# Mutations in a nanobody directed against Crl

The target was the sigma factor-binding protein Crl from *Plesiomonas shigelloides*.

Target sequence: MLVLGQPRSKLIRKLTALGPYLRESQCLEQQFFFDCLAVCANPRLPTEKREFWGWWLELQADADRQALTYQYRFGFYDKNGDWLEKPLPDKTIADEVHNTLRVFYPRLRQLLHSLEIELQPAPGVCGIDLNTAA

Starting nanobody, numbered sequentially along the chain: QVQLVESGGGLVQAGGSLRLSCAASGFTISSAFLAWYRQAPGKEREWVAAIYTRSSTIKYADSVKGRFTISRDNAKNTVYLQMNSLKPEDTAVYYCYVSTLLEYWGQGTQVTVSA

Computed backbone of the complex, before any changes:
């Protein structure tokens, strides 16, 4: 199966190499999904009870634009791994969570550009500025 | 503890309909990745339909587009697969799949479509 002119298996392998964020079992056909557990809310809890502030990011192929379009949200992963779309609780946590995405985004964009694939926001995406220089 | 309980399978004639249910306990489906897979005898398990609940995106395999509908009821914590215009090639064991940060599978329910 090709995704924007690239073998899907090659693209999955390269996306996996960007970091531990790709959820391969949730990547169906021309859609790719990432989760980031950016900030542990209480690191003194036992591992199985830990909760995290973070984000998810979804890519969808758009052949007309030769692009993957992205959508993402910030929020909270509870101890059961369930996602809650919640405002980040303070500036310190928000800055740290935002930074993980700002570090990830240019690496993703550079990888995709090396494959002649553009990375563009999905319609209606609202969030932080990801186009700032590193 | 997480449990997935599937129901609604059975024998049906071609052109008929069935509705599969998958009741989840031990977590909520409202934020989970939800999917149905199927496995015909001698074949690999294949994806059929999915809901990305966090992005509100729904996807279908080409072989079932326009005939099958995945849906959910958050109040009942249940995922559904409405299967219409069934064909003999839809005969398989259908599995509910739910993923949060962990992955869970149901035990499967048999669907048999006779010519």
């Amino acid at each position: 199966m090709l995704v924007l002119g690239q073998p899907r298996s090659k693209l999955i392998r390269k996306l996996t190499a960007l970091g531990p964020y790709l959820r391969e079992s949730q990547c169906l056909e021309q859609q790719f999904f990432f989760d980031c557990l950016a900030v542990c809310a209480n690191p003194r809890l036992p591992t199985e009870k830990r909760e995290f502030w973070g984000w998810w990011l979804e890519l969808q192929a758009d052949a007309d634009r030769q692009a993957l379009t992205y959508q993402y949200r910030f929020g909270f992963y509870d101890k059961n791994g369930d996602w809650l779309e919640k405002p980040l609780p303070d500036k310190t946590i928000a800055d740290e969570v935002h930074n993980t995405l700002r570090v990830f985004y240019p690496r993703l964009r550079q990888l995709l550009h090396s494959l002649e694939i553009e990375l563009q926001p999905a319609p209606g995406v609202c969030g932080i500025d990801l186009n700032t220089a590193a | 503890q997480v449990q997935l309980v599937e129901s609604g399978g059975g024998l049906v004639q071609a052109g008929g309909s069935l509705r599969l249910s998958c009741a989840a306990s031990g977590f909520t489906i409202s934020s989970a990745f939800l999917a149905w897979y199927r496995q015909a005898p001698g074949k690999e398990r294949e994806w059929v339909a999915a809901i990305y609940t966090r992005s509100s995106t729904i996807k279908y395999a080409d072989s079932v587009k326009g005939r099958f509908t995945i849906s959910r009821d958050n109040a009942k914590n249940t995922v559904y697969l409405q299967m219409n215009s069934l064909k003999p090639e839809d005969t398989a064991v259908y599995y509910c799949y739910v993923s949060t940060l962990l992955e869970y599978w149901g035990q499967g329910t048999q669907v048999t479509v006779s010519a």

All structures and binding outcomes described here were predicted by computation, not measured.

## Design 1: p.Ala50Thr/p.Ser55Thr

When p.Ala50Thr/p.Ser55Thr was introduced into the starting nanobody, the initial baseline, predicted binding declined sharply. In the binder's CDR2, Ala50 had grazed target Leu28, while Ser55 had rested on target Trp56 and hydrogen-bonded to target Glu58. The variant gave no reliable complex. Threonine's branched side chain may have fitted poorly at either site, but the two effects could not be separated.

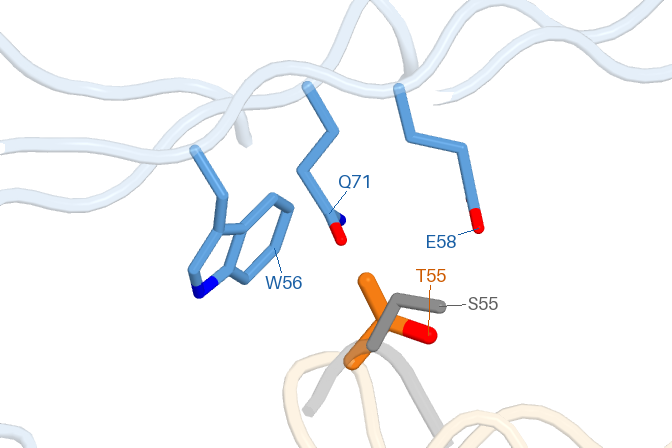
Binder p.Ser55Thr, with the old side chain in gray, the new one in orange, and target Trp56, Glu58 and Gln71 in blue. In every panel, a dashed line is a polar contact in that particular model; the text counts only contacts that most of the models share.

## Design 2: p.Ser55Val/p.Thr100Asn

Where p.Ser55Val/p.Thr100Asn was made, predicted affinity climbed. Binder Val55 gave up serine's hydrogen bond but packed against target Trp56, Glu58 and Gln71. In CDR3, Thr100 had only brushed the target, whereas Asn100 lay against target Gly81 and hydrogen-bonded to the neighbouring Asn80 backbone and Asp82. The backbone of binder Thr28 also bonded to target Asp82.

These gains may have outweighed the hydrogen bonds lost, including those from binder Arg54 and Lys59 to target Gln26 and Gln31, respectively. Neither mutation could be credited alone, and both entered the baseline.

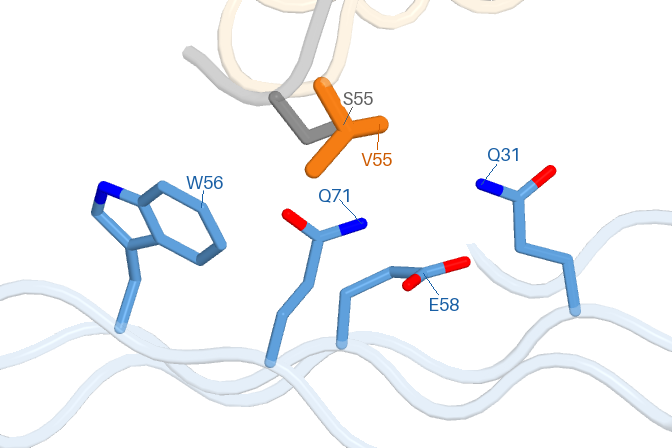
Binder p.Ser55Val beside target Gln31, Trp56, Glu58 and Gln71.

## Design 3: p.Phe27Leu/p.Leu101Tyr

Against Crl, the p.Phe27Leu/p.Leu101Tyr variant was predicted to perform worse than the baseline. Binder residue 27 remained in marginal contact with target Asp82. Binder Tyr101 kept leucine's packing against target Leu37, Tyr77 and Gly81, but lost the contact with Asp35 and the backbone hydrogen bond to Gly81. Binder Asn100 also lost its bonds to target Asn80 and Asp82, suggesting that the larger ring had shifted CDR3, at a cost that new contacts elsewhere did not repay.

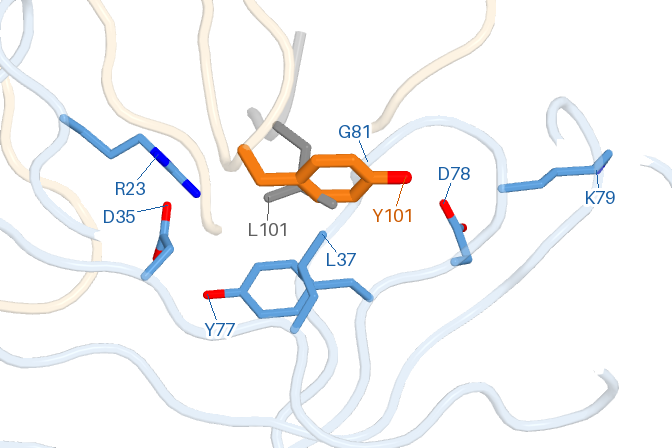
Binder p.Leu101Tyr among target residues including Asp35, Leu37, Tyr77 and Gly81.

## Design 4: p.Tyr52Asn

Relative to the baseline, p.Tyr52Asn was expected to bind worse. In CDR2, Tyr52 had packed against target Gln26, Leu28 and Gln31 and hydrogen-bonded to the backbone of the first two. Asn52 only skimmed target Gln26, Phe33 and Glu58. Although binder Arg54 gained hydrogen bonds, the short amide apparently could not replace the reach and surface of the aromatic ring.

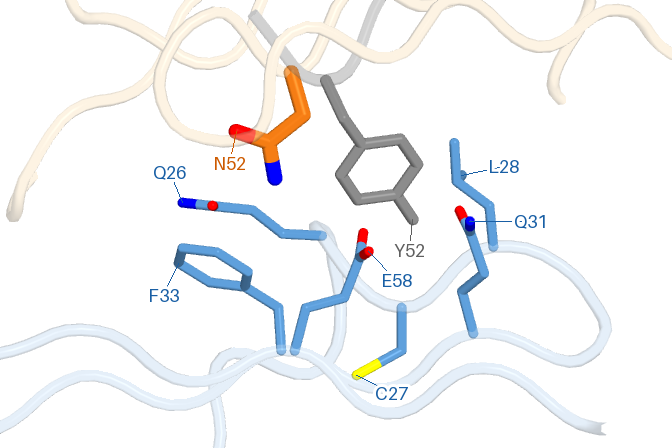
Binder p.Tyr52Asn near target Gln26, Leu28, Gln31, Phe33 and Glu58.

## Design 5: p.Glu103Thr

Compared with the baseline, p.Glu103Thr produced much looser binding in the prediction. In CDR3, Glu103 had scarcely reached target Ser25, whereas Thr103 hydrogen-bonded to it. Contacts shifted elsewhere: binder Ala50 and Lys59 gained packing against target Leu28, but binder Tyr52 lost its bond to that residue's backbone and its packing against target Gln26. Binder Thr28 also lost its bond to target Asp82. The local gain may thus have come with poorer seating overall.

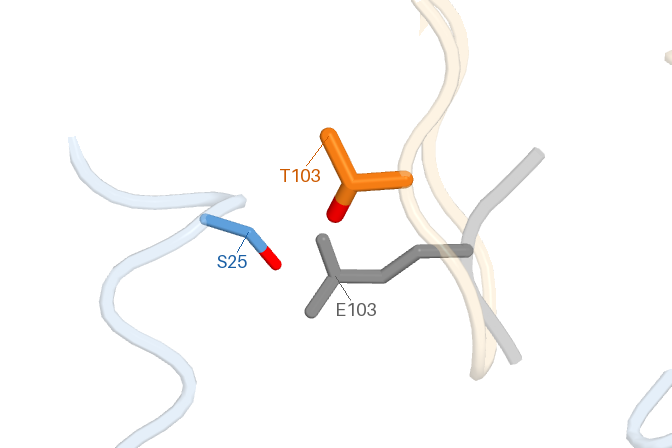
Binder p.Glu103Thr beside target Ser25.

## Design 6: p.Phe33Tyr/p.Tyr52Ile

When p.Phe33Tyr/p.Tyr52Ile was introduced into the baseline, modelled binding declined steeply. Binder Phe33, in CDR1, and Tyr52 had both covered target Gln26 and Leu28, and the variant could not be placed with confidence. Isoleucine lacks tyrosine's ring and hydroxyl, a plausible cause, although the hydroxyl added at binder position 33 may also have interfered.

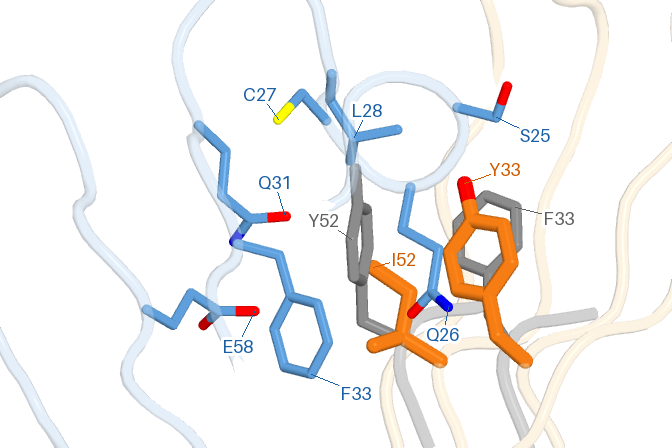
Binder p.Phe33Tyr/p.Tyr52Ile with target residues including Ser25, Gln26, Leu28 and Gln31.

## Design 7: p.Phe27Arg/p.Glu103Arg

Where p.Phe27Arg/p.Glu103Arg was made, computed affinity fell far below the baseline. Binder Phe27 and Glu103 had made only glancing contact with target Asp82 and Ser25, respectively, yet no dependable pose emerged. Those contacts did not explain the loss, which might have reflected altered charge or loop shape.

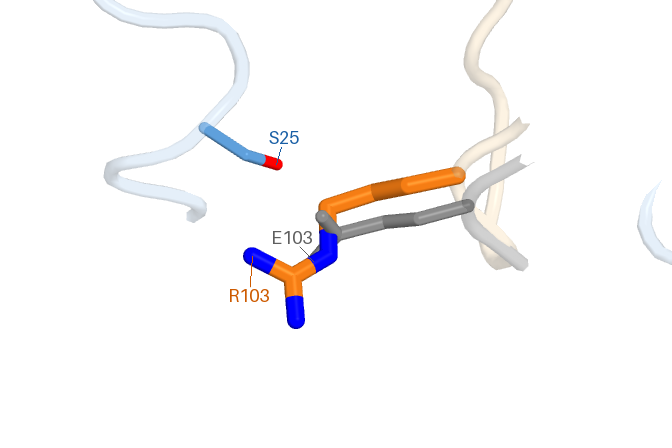
Binder p.Glu103Arg beside target Ser25.

## Design 8: p.Tyr97Arg/p.Leu101Pro

Against Crl, the p.Tyr97Arg/p.Leu101Pro variant was predicted to perform far worse than the baseline. Binder Tyr97 had hydrogen-bonded to target Ser25. Binder Leu101 had nestled against target Asp35, Leu37, Tyr77 and Gly81, sharing a backbone hydrogen bond with the glycine. The variant's placement was uncertain. Proline restricts the backbone and lacks an amide hydrogen, so it may have distorted CDR3, but the arginine could also have been responsible.

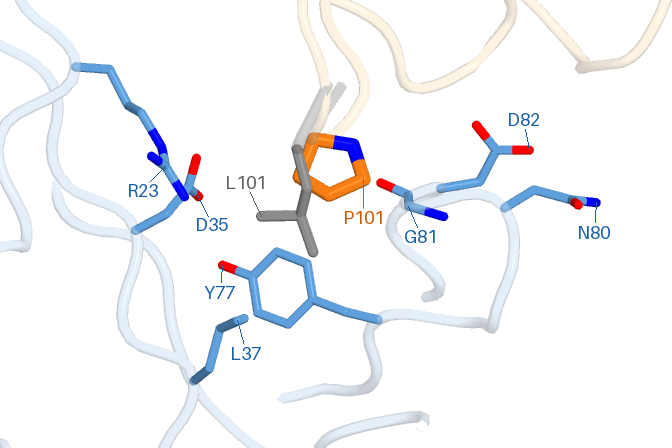
Binder p.Leu101Pro, overlaid on the earlier design's pose, near target Asp35, Leu37, Tyr77 and Gly81.

## Design 9: p.Ser31Phe/p.Arg54Trp

Relative to the baseline, p.Ser31Phe/p.Arg54Trp was expected to bind much worse. Binder Ser31, in CDR1, had lain against target Trp83 and hydrogen-bonded to its backbone. Binder Arg54 had packed among target Phe33, Trp56 and Trp83 and formed a salt bridge with target Asp35. No credible complex was obtained. Arginine suits a site that combines aromatic rings with an acid, so losing its charge, the serine hydroxyl or both was a likely cause.

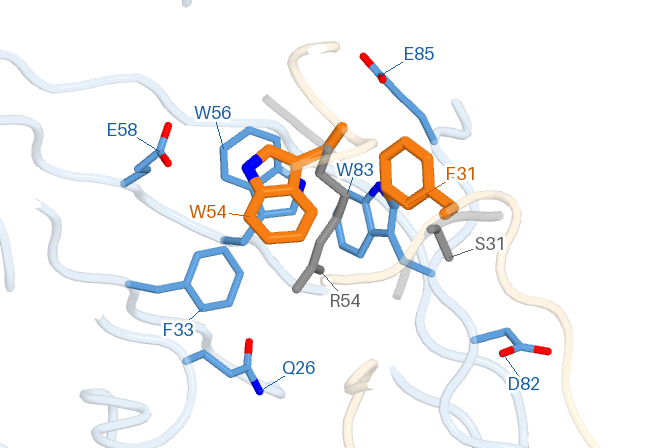
Binder p.Ser31Phe/p.Arg54Trp with target residues including Phe33, Trp56, Asp82 and Trp83.

## Design 10: p.Tyr52Thr

Compared with the baseline, p.Tyr52Thr produced far looser predicted binding. No well-defined pose remained once binder Tyr52 was removed from its site on target Gln26, Leu28 and Gln31. Like asparagine, threonine was probably too short to cover this patch and reach the target backbone.

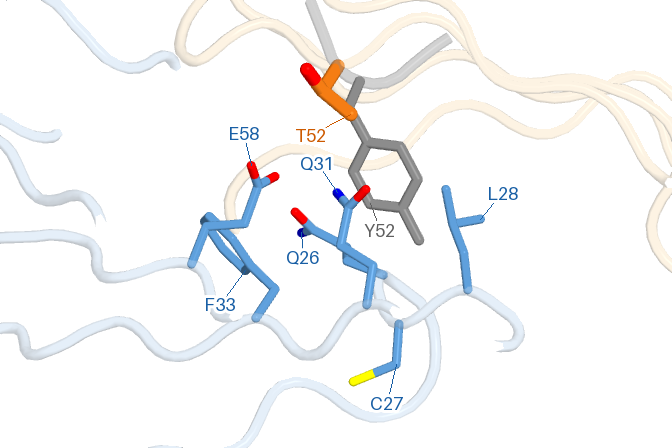
Binder p.Tyr52Thr near target Gln26, Leu28, Gln31 and Phe33.

## Design 11: p.Tyr52Met/p.Tyr97Trp

When p.Tyr52Met/p.Tyr97Trp was introduced into the baseline, predicted binding declined greatly. Binder Met52 still packed against target Leu28 and Gln31, and binder Trp97 lay against target Ser25, but neither reproduced the tyrosines' hydrogen bonds. The salt bridge from binder Arg54 to target Asp35 was among the other losses. Packing alone appeared insufficient, although the mutations were not tested separately.

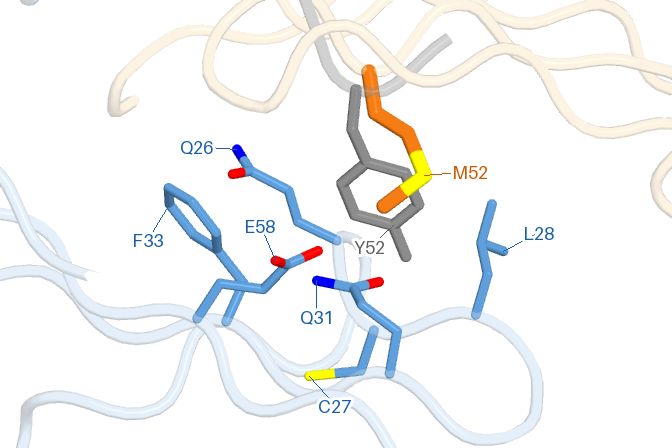
Binder p.Tyr52Met near target Gln26, Leu28, Gln31 and Phe33.

## Design 12: p.Phe33Trp

Where p.Phe33Trp was made, the binder's modelled affinity dropped sharply. Binder Phe33 had packed against target Gln26 and Leu28 in the baseline, and the variant yielded no trustworthy pose. Because the side chain remained aromatic, the indole's greater bulk or its polar NH was the likely difficulty.

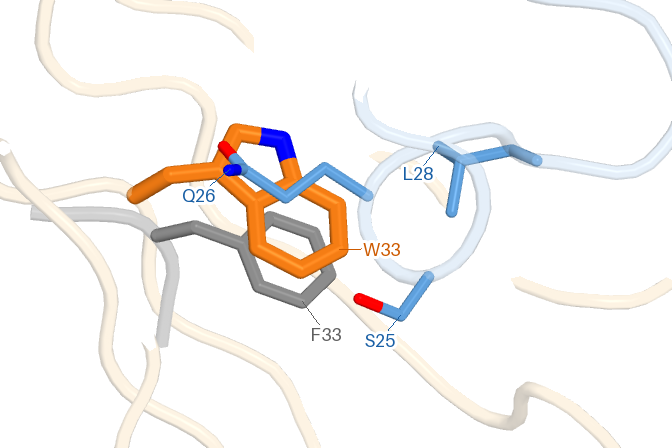
Binder p.Phe33Trp beside target Ser25, Gln26 and Leu28.

## Design 13: p.Thr57Leu/p.Asn100Phe

Against Crl, the p.Thr57Leu/p.Asn100Phe variant was computed to perform far worse than the baseline. Binder Thr57 had only grazed target Gln31, whereas binder Asn100 had hydrogen-bonded to the target's Asn80 backbone and Asp82. The complex could not be modelled reliably. Phenylalanine's side chain cannot form such bonds and probably suited this polar loop poorly, although the leucine may have contributed.

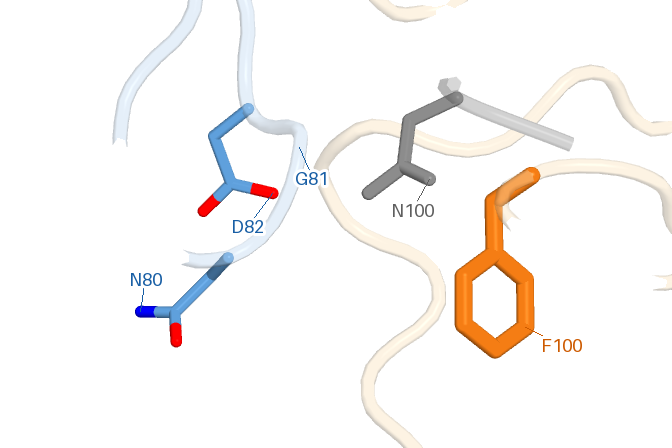
Binder p.Asn100Phe beside target Asn80, Gly81 and Asp82.

## Design 14: p.Tyr52Trp

Relative to the baseline, p.Tyr52Trp was expected to bind better. Binder Trp52 retained the hydrogen bond to the target Gln26 backbone and the packing against target Leu28 and Gln31, though not tyrosine's bond to Leu28 or its packing against Gln26. Elsewhere, binder Tyr97 gained packing against target Ser25, and binder Asp62 no longer lay close to the like-charged target Glu29.

Unlike the earlier replacements, tryptophan preserved both a broad ring and a hydrogen-bond donor, which may explain its fit. Reduced charge repulsion may also have helped. The mutation was carried forward.

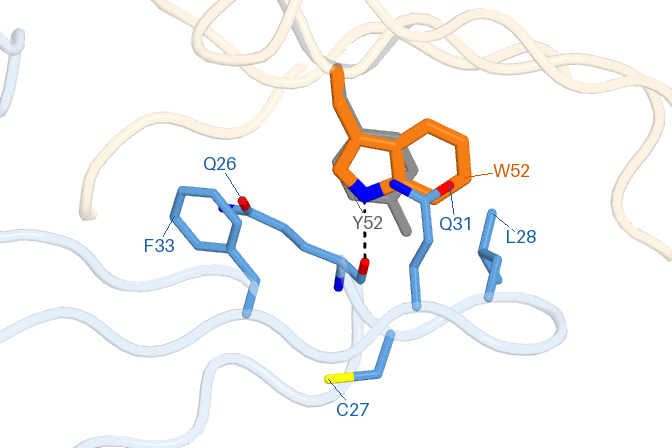
Binder p.Tyr52Trp near target Gln26, Leu28, Gln31 and Phe33.

## Design 15: p.Val55Ser/p.Glu103Thr

Compared with the new baseline, p.Val55Ser/p.Glu103Thr produced tighter predicted binding. Restoring binder Ser55 kept the contact with target Trp56 and traded valine's other packing for a hydrogen bond to target Glu58, which binder Thr57 now also engaged. Binder Thr103, like the glutamate, hardly reached target Ser25. Binder Tyr97 shifted to the backbone of that serine, and at target Asp82, packing by binder Ser31 replaced the bond from binder Thr28.

Hydroxyls suit a carboxylate and offered a plausible explanation, but neither mutation was isolated in this background. Since p.Glu103Thr alone had fared badly in design 5, its effect evidently depended on context. Both mutations joined the baseline.

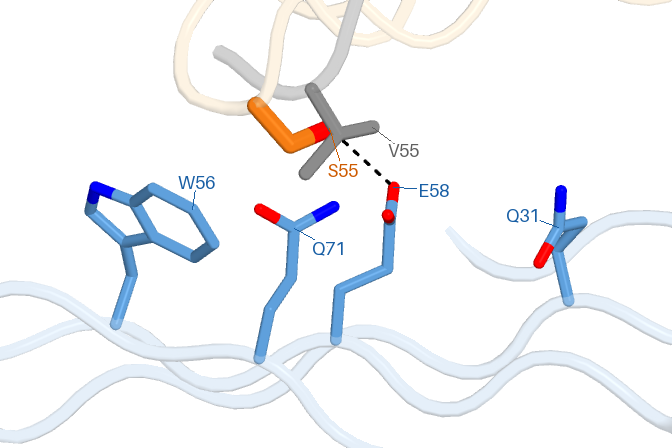
Binder p.Val55Ser beside target Gln31, Trp56, Glu58 and Gln71.

## Design 16: p.Phe33Tyr/p.Arg54Tyr

When p.Phe33Tyr/p.Arg54Tyr was introduced into the baseline, computed binding declined steeply. Binder Phe33 had covered target Gln26 and Leu28. Binder Arg54 had hydrogen-bonded to target Gln26 and Tyr77, in addition to its aromatic contacts and salt bridge. No convincing pose was found. Loss of the positive charge was a likely cause, but binder Tyr33 had also accompanied the decline in design 6.

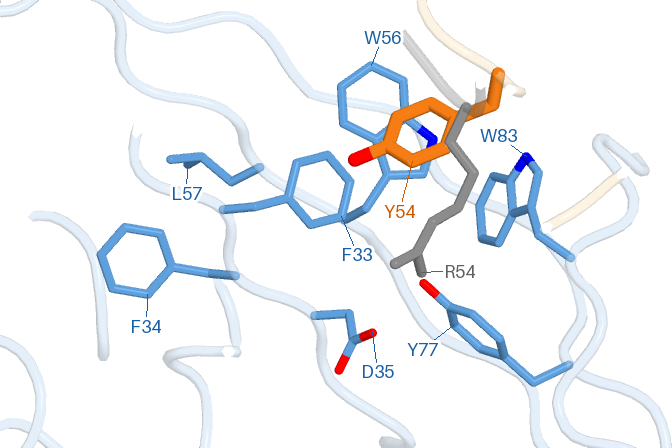
Binder p.Arg54Tyr, overlaid on the earlier design's pose, among target Phe33, Asp35, Trp56, Tyr77 and Trp83.

## Design 17: p.Ala50Ile/p.Arg54Trp

Where p.Ala50Ile/p.Arg54Trp was made, predicted affinity fell far below the baseline. The nanobody adopted a different pose. Its Ile50 met target Gln66, whereas alanine had brushed target Leu28, and its Trp54 lay against target His113, away from arginine's partner, target Asp35. Added bulk, the missing charge or both may have made the original site unfavorable.

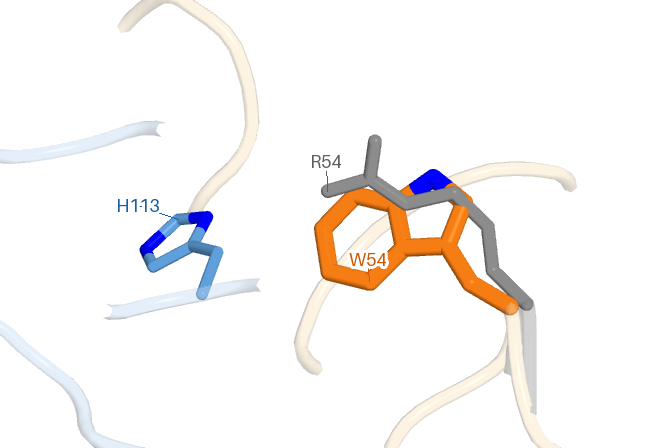
Binder p.Arg54Trp near target His113, with the old binder overlaid on the new pose.

## Design 18: p.Ser55Thr/p.Asn100Ser

Against Crl, the p.Ser55Thr/p.Asn100Ser variant was predicted to perform much worse than the baseline. Binder Thr55 still rested on target Trp56, but neither it nor binder Thr57 bonded to target Glu58. Binder Ser100 kept a backbone hydrogen bond to target Gln26 but lacked asparagine's bond to target Asp82, and binder Arg54 lost its bond to target Gln26. These conservative mutations probably altered side-chain orientation and reach, although their shares of the loss were unknown.

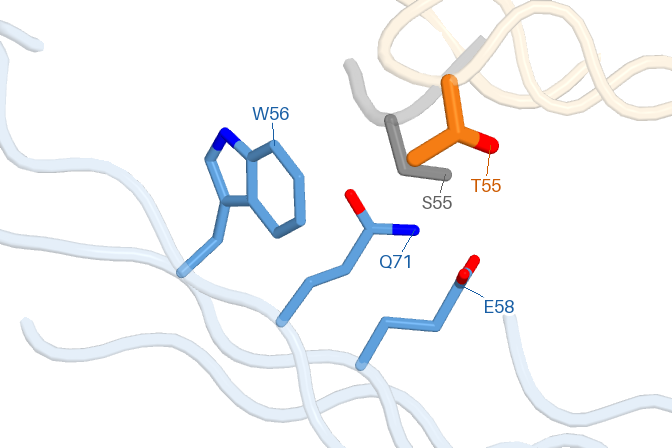
Binder p.Ser55Thr beside target Trp56, Glu58 and Gln71.

## Final design: p.Tyr52Trp/p.Thr100Asn/p.Glu103Thr

Design 15 was the best overall, with a confidently modelled interface and far better predicted binding than the starting nanobody. It carried p.Tyr52Trp/p.Thr100Asn/p.Glu103Thr, position 55 having returned to serine.

Final sequence: QVQLVESGGGLVQAGGSLRLSCAASGFTISSAFLAWYRQAPGKEREWVAAIWTRSSTIKYADSVKGRFTISRDNAKNTVYLQMNSLKPEDTAVYYCYVSNLLTYWGQGTQVTVSA

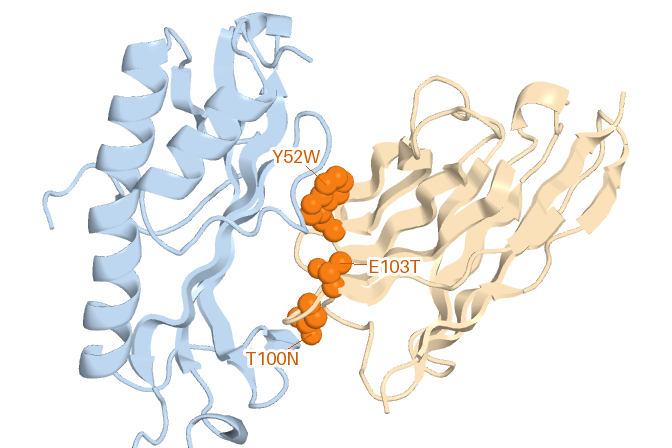
The final complex, with the target in pale blue, the binder in pale orange and side chains that differ from the start as orange spheres.

The predictions favored an interface centred on CDR2. Binder position 52 did best with a large aromatic hydrogen-bond donor, tryptophan ahead of tyrosine, covering target Leu28, Gln31 and Phe33 and bonding to the Gln26 backbone. Binder Phe33 and framework Trp47 added packing around target Leu28. Arginine was favored at binder position 54, where it paired with target Asp35 among the target's Phe33, Trp56 and Trp83.

Around this core, the best model placed binder Ser55 and Thr57 against target Glu58, binder Asn100 against target Asp82, binder Ser31 against target Trp83, and binder Tyr97 and Ser99 against target Ser25, all through hydrogen bonds. Binder Leu101 rested on target Gly81. Valine was also accommodated at binder position 55, while Thr103 was favored only in combination.

The predictions argued most directly against short side chains at binder position 52 and tryptophan at 33. Paired mutations gave less specific evidence against tyrosine at 33, aromatic replacements for Arg54, larger residues at 50, threonine at 55, and replacing the binder's Phe27, Tyr97, Asn100 or Leu101.